User: The target is a bacterial DUF4256 domain-containing protein: MSILSHEETTELLNTLEARFITHPERHADTAWPDVLKRLQADERKLVVLAEMERTGGEPDVIQLPDGDLTFCDCSSETPSGRRSLCYDEQALAARKKNKPDGSAVALAEEIGIELLDEATYRHLQTLGTFDLKTSSWILTPEAIRQKGGALFCDRRYDHIFVYHNGADSYYAARGFRGMFIL

The starting nanobody, numbered sequentially like the target, is: EVQLLESGGGEVQPGGSLRLSCAASGFTSFRRAMSWYRQAPGKQREWVSIIIAFDYTFYAESVKGRFTISRDNAKNTLYLQMSSLRAEDTAVYYCARNKRANFFVDNEDYYYWGQGTLVTVKP

Advisor: All structures and effects on binding described here are computed predictions, not laboratory measurements.

User: What do T28V and R32E do to the nanobody?

Advisor: This mutant is expected to be a much weaker binder. In the starting CDR1, Thr28 grazes target Glu89 and Arg32 forms a salt bridge with target Glu109. The mutant cannot be placed reliably on the target. Repulsion between the new glutamate and Glu109 is plausible, though the two substitutions are not separated. The starting design remains the template.

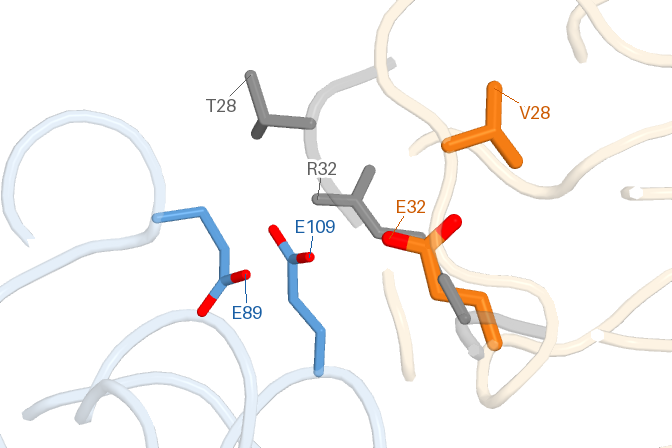
R32E and T28V near target Glu89 and Glu109, with old side chains gray, new ones orange and target residues blue. These views use one predicted model apiece and draw its polar contacts as dashes; the text follows the consensus of the predictions, so the two can differ.

User: What about R32N, F58S and A101K?

Advisor: Predicted affinity is far lower. The substitutions remove the Arg32 charge and the CDR2 Phe58 ring, which rests against target Ile3, Glu43, Arg44 and Val47. They also put a long chain in CDR3 where Ala101 sits against target Glu109. No dependable complex emerges, and any of the three could be responsible.

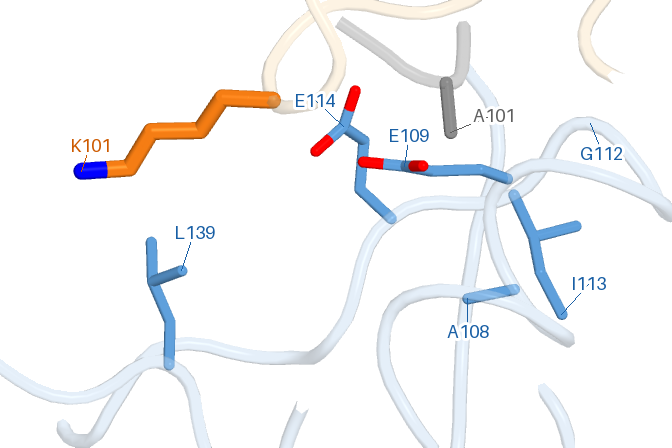
A101K laid onto the template's pose, near target Glu109, Ile113 and Glu114.

User: And S29Q with N102H?

Advisor: The pair is expected to bind more weakly. In the template, Ser29 brushes target Glu89, Ala106 and Glu109, while Asn102 has a backbone hydrogen bond to target Glu114. Both replacements are larger, but the mutant's placement is too uncertain to show whether crowding matters.

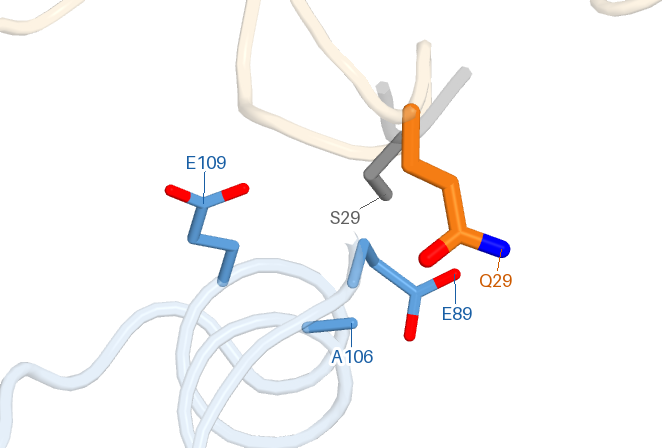
S29Q near target Glu89, Ala106 and Glu109.

User: What does R32Y do alone?

Advisor: It lowers predicted affinity and leaves the binding arrangement unresolved. Tyrosine cannot reproduce arginine's salt bridge with target Glu109, which suggests that this pairing helps anchor CDR1.

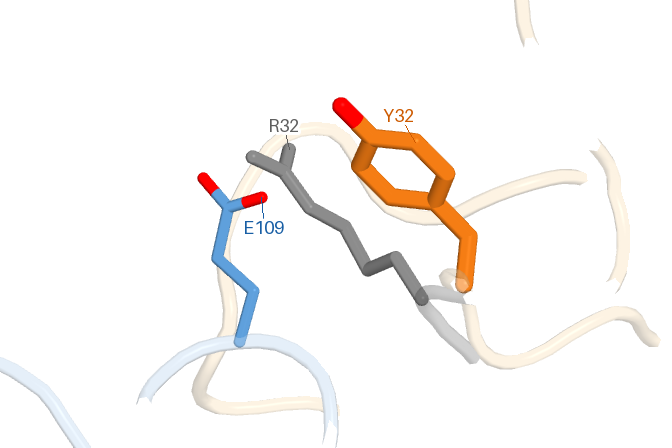
R32Y beside target Glu109.

User: How about S29N?

Advisor: This mutant is expected to be a stronger binder. Where serine only skims the helical surface, Asn29 lies against target Ala106 and hydrogen bonds to its backbone and to target Glu109. The short amide seems to have a suitable reach. This becomes the template.

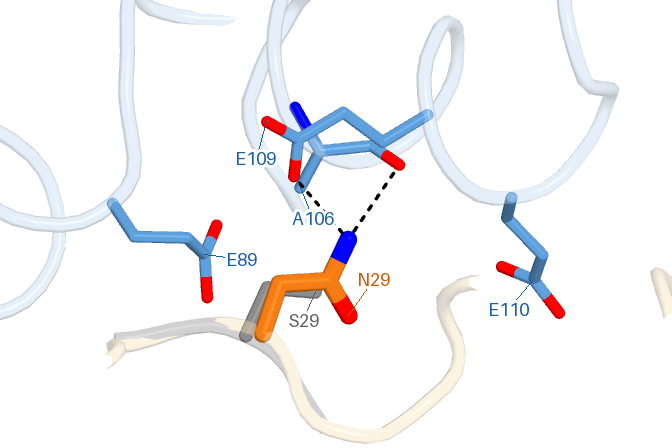
S29N among target Glu89, Ala106, Glu109 and Glu110.

User: What happens with A53G, F54L and D55G in CDR2?

Advisor: Predicted affinity is higher, and all three carry forward. Leu54 keeps phenylalanine's contacts with target Glu51 and Glu110, takes over target Ile111 from Ala53, and adds a backbone-to-backbone hydrogen bond with Glu110. The glycines hardly touch the target, and binder Ile52 loosens from target Val47. Added flexibility may let the loop settle, and losing Asp55 may help near an acidic surface, but no substitution can be credited alone.

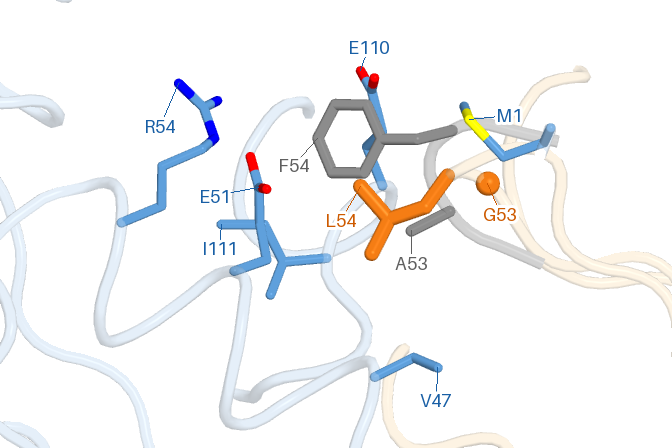
F54L and A53G near target Glu51, Glu110 and Ile111.

User: And R31K with I52L?

Advisor: The result is expected to be a stronger binder and becomes the template. Lys31 preserves the salt bridge with target Glu110, while Leu52, like isoleucine, grazes target Val47 and now also Arg44. Elsewhere, binder Asn102 gains contact with target Phe180, and binder Ala101 loses its backbone hydrogen bond to target Glu114. These changes do not clearly explain the gain.

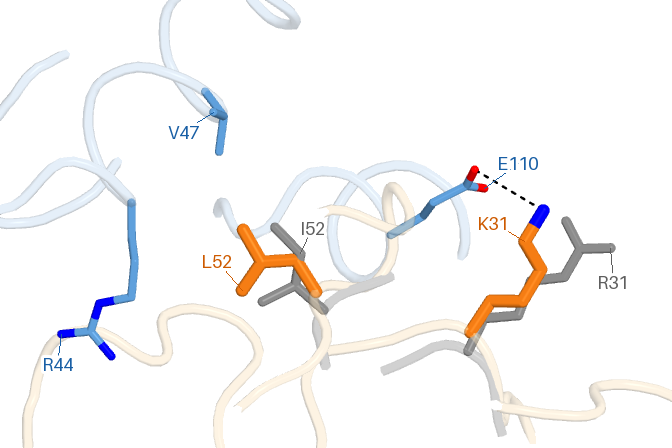
R31K and I52L with target Arg44, Val47 and Glu110.

User: What do Y56D and F104D do?

Advisor: Together they lower predicted affinity. Tyr56 covers the target's first three residues and Val47, whereas Asp56 keeps only Val47. Phe104 nestles among target Arg44, Lys45, Val48 and Phe180, whereas Asp104 makes no lasting contact. The nanobody shifts, making some new contacts but losing others, including its Lys31 salt bridge. These sites appear to suit broad rings better than small acids, despite the nearby positive charges.

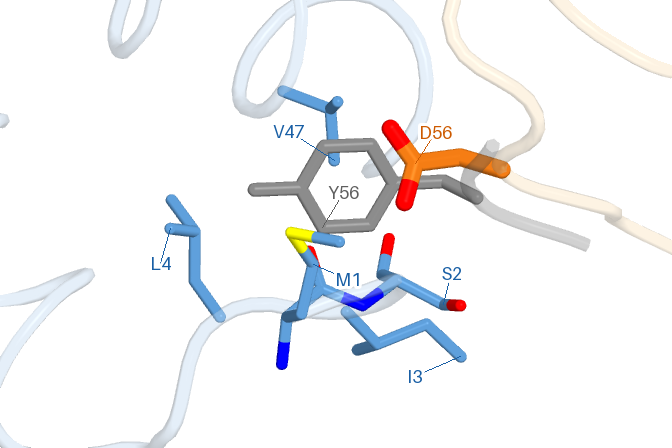
Y56D near target Met1, Ser2, Ile3 and Val47.

User: How does N102S fare?

Advisor: Predicted affinity is higher, so Ser102 joins the template. It gives up asparagine's contact with target Phe180 but stays against target Glu114, keeping the backbone hydrogen bond. Neighbouring Ala101 regains its own backbone bond to Glu114, suggesting that the smaller side chain lets CDR3 sit better along this target strand.

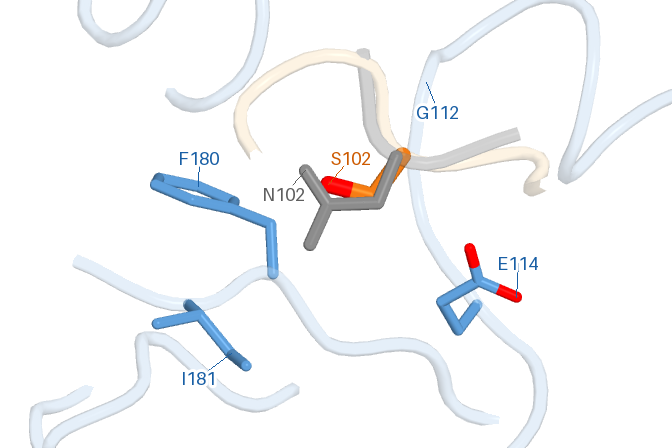
N102S near target Gly112, Glu114 and Phe180.

User: What about R100L?

Advisor: Predicted affinity is essentially unchanged, and the template keeps Arg100. Leucine replaces the salt bridge to target Glu114 with simple packing against that residue. Either the bridge contributes little or the packing compensates.

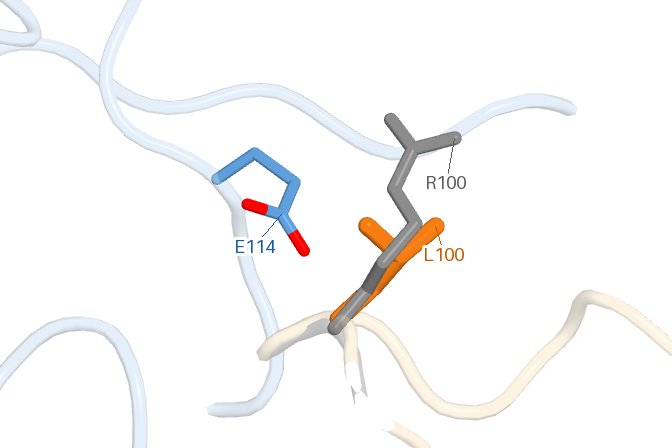
R100L beside target Glu114.

User: And N29W, F58M and S102Y together?

Advisor: That mutant is expected to be a far weaker binder. It gives up the Asn29 amide that bonds to target Glu109 and the Phe58 ring against target Ile3 and Val47, while adding bulk beside target Glu114. Without a trustworthy complex, their effects cannot be disentangled.

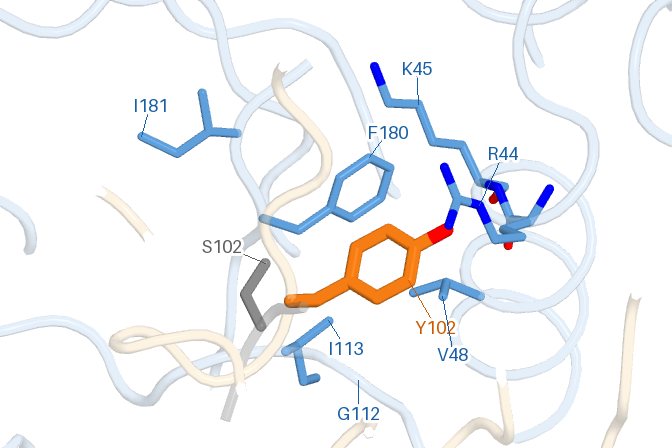
S102Y with target Arg44, Val48, Gly112 and Phe180.

User: What comes of L54K with A101D?

Advisor: Much lower predicted affinity. Lys54 keeps the backbone bond to target Glu110 and adds a salt bridge there, but loses target Ile111 and approaches the target's positively charged Arg54. Asp101 loses alanine's contact with target Glu109 and its backbone bond to target Glu114, perhaps repelled by both acids. A new hydrogen bond from binder Tyr56 to target Glu51 apparently cannot compensate.

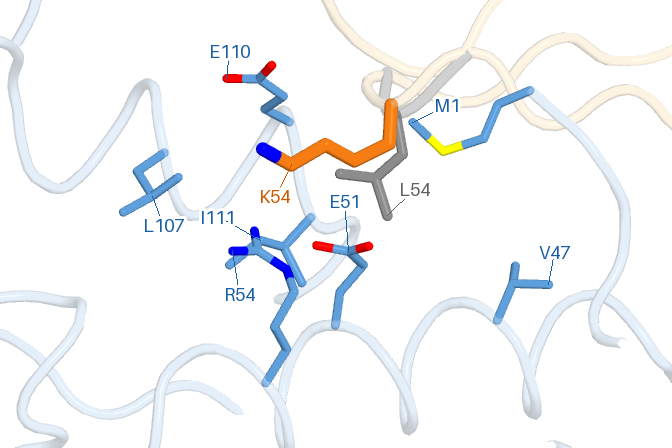
L54K among target Glu51, Arg54, Glu110 and Ile111.

User: How about I50R, L52G and A101E?

Advisor: This combination is expected to bind much more weakly. Template Ile50 and Leu52 only brush target Arg44 and Val47, respectively, while Ala101 lies against target Glu109 and Glu114. A glutamate there could bring crowding and repulsion, but the mutant has no reliable placement, and the CDR2 substitutions may also matter.

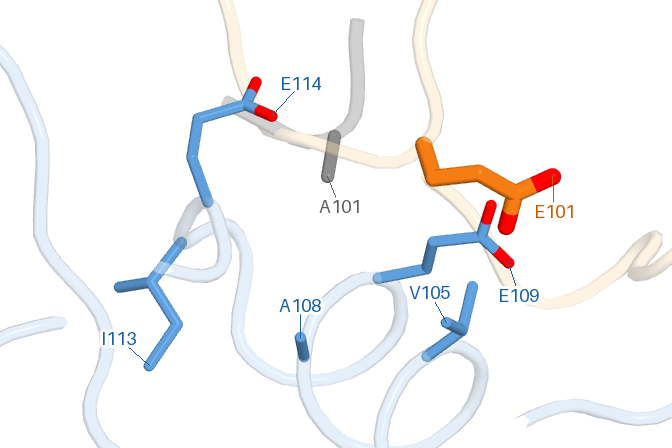
A101E laid onto the template's pose, near target Ala108, Glu109 and Glu114.

User: What does K31Y do?

Advisor: Predicted affinity is lower. Tyr31 touches more of the target, reaching Glu89 and Ala106 as well as Glu110, but cannot form lysine's salt bridge with Glu110. Since arginine also makes that bridge, positive charge seems more valuable here than added surface.

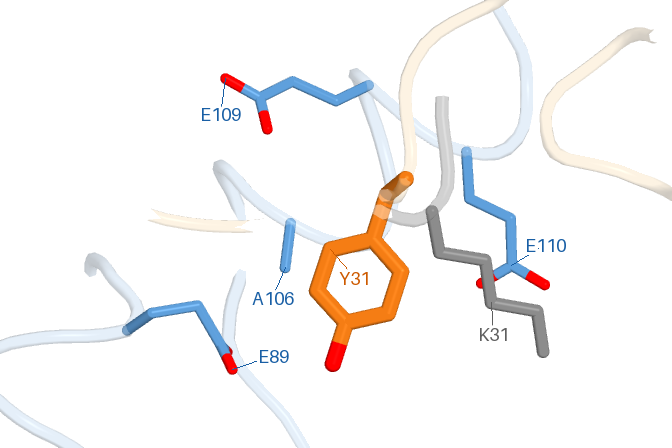
K31Y near target Glu89, Ala106 and Glu110.

User: And F103W?

Advisor: It is expected to make a weaker binder. Both rings lie against target Arg44 and Val48, but tryptophan loses phenylalanine's contact with target Gly112. The larger ring may fit this spot less snugly.

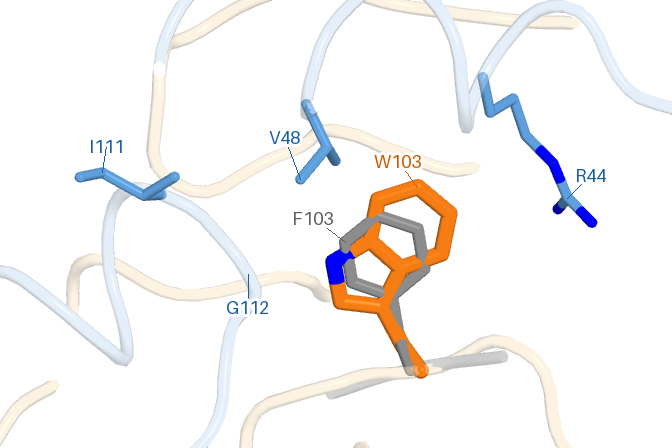
F103W with target Arg44, Val48 and Gly112.

User: What happens with L52I, G53A and Y56R?

Advisor: Predicted affinity is much lower. Arg56 gains a salt bridge with target Glu51 but loses tyrosine's contact with target Ile3. Ile52 makes no steady contact, and Ala53 presses against target Glu110, which loses both its salt bridge with binder Lys31 and its backbone bond with binder Leu54. The added methyl may disturb that network, though its effect is not isolated.

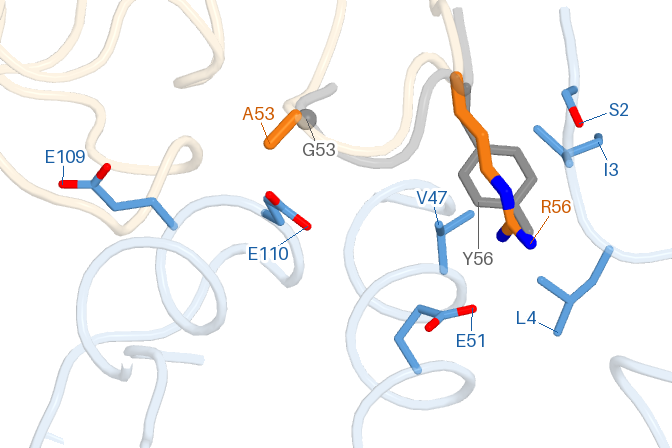
Y56R and G53A near target Ile3, Val47, Glu51 and Glu110.

User: How does R32K with S102L fare?

Advisor: A far weaker binder is expected. Lys32 still touches target Glu109 but lacks arginine's salt bridge. Leu102 reaches target Phe180 and Ile181 but loses serine's backbone bond to Glu114, and binder Phe104 comes away from target Val48. The extra packing seems a poor exchange for those polar bonds.

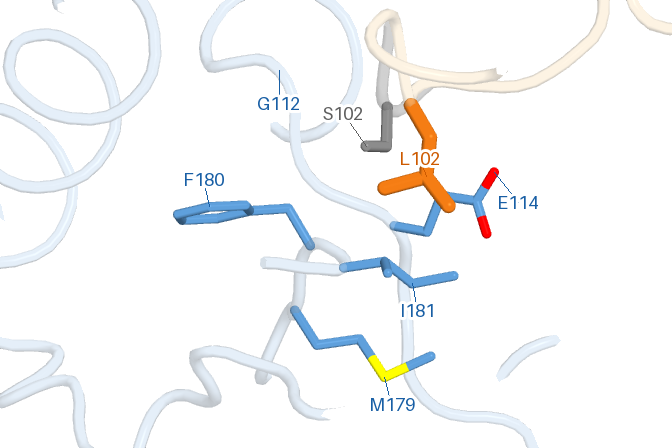
S102L near target Glu114, Phe180 and Ile181.

User: And L54D, F58S and S102R?

Advisor: Predicted affinity is far lower, with no well-defined complex. Judging from the template, Asp54 would face target Glu51 and Glu110, Ser58 would uncover the patch around target Val47, and Arg102 could crowd the strand at target Glu114. Each is only a possible cause.

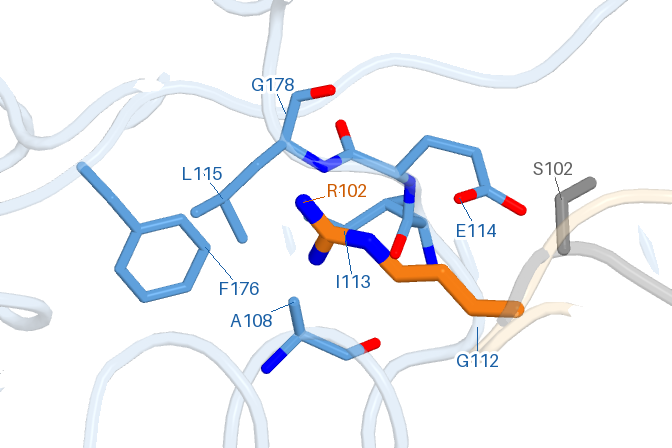
S102R laid onto the template's pose, near target Ile113, Glu114 and Leu115.

User: Which design comes out best overall?

Advisor: The template carrying S29N, R31K, I52L, A53G, F54L, D55G and N102S. It is expected to be a much stronger binder than the starting nanobody, and its interface is predicted with confidence.

Its sequence is: EVQLLESGGGEVQPGGSLRLSCAASGFTNFKRAMSWYRQAPGKQREWVSIILGLGYTFYAESVKGRFTISRDNAKNTLYLQMSSLRAEDTAVYYCARNKRASFFVDNEDYYYWGQGTLVTVKP

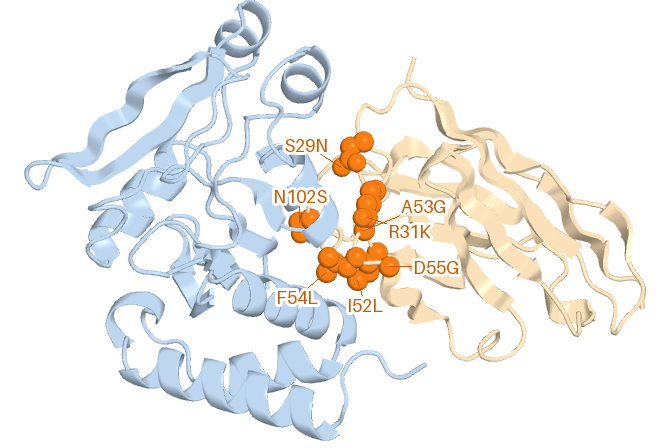
The whole final complex, with the target pale blue, the binder pale orange and side chains that differ from the start as orange spheres.

User: What does this target want from a binder?

Advisor: Along the target's acidic helix, the predictions favor specific polar partners: binder Asn29 and Arg32 for Glu109, and a positive residue at binder position 31 for Glu110. In CDR2 they favor Leu54 flanked by glycines, taken as a set, touching target Ile111 and bonding to the Glu110 backbone.

The modelled interface also rests on binder rings. Tyr56 and Phe58 cover target Ile3 and Val47, while Phe103 and Phe104 cover target Arg44 and Val48. At the target's Glu114 strand, the predictions favor small binder residues, Ala101 and Ser102, that preserve backbone hydrogen bonds. Position 100 accepts arginine or leucine.

The predictions argue most directly against tyrosine at binder position 31 or 32 and tryptophan at 103. Less certainly, because these substitutions come in combinations, they disfavor charge at 54 or 101, bulk at 102, and removing the rings at 56, 58 or 104.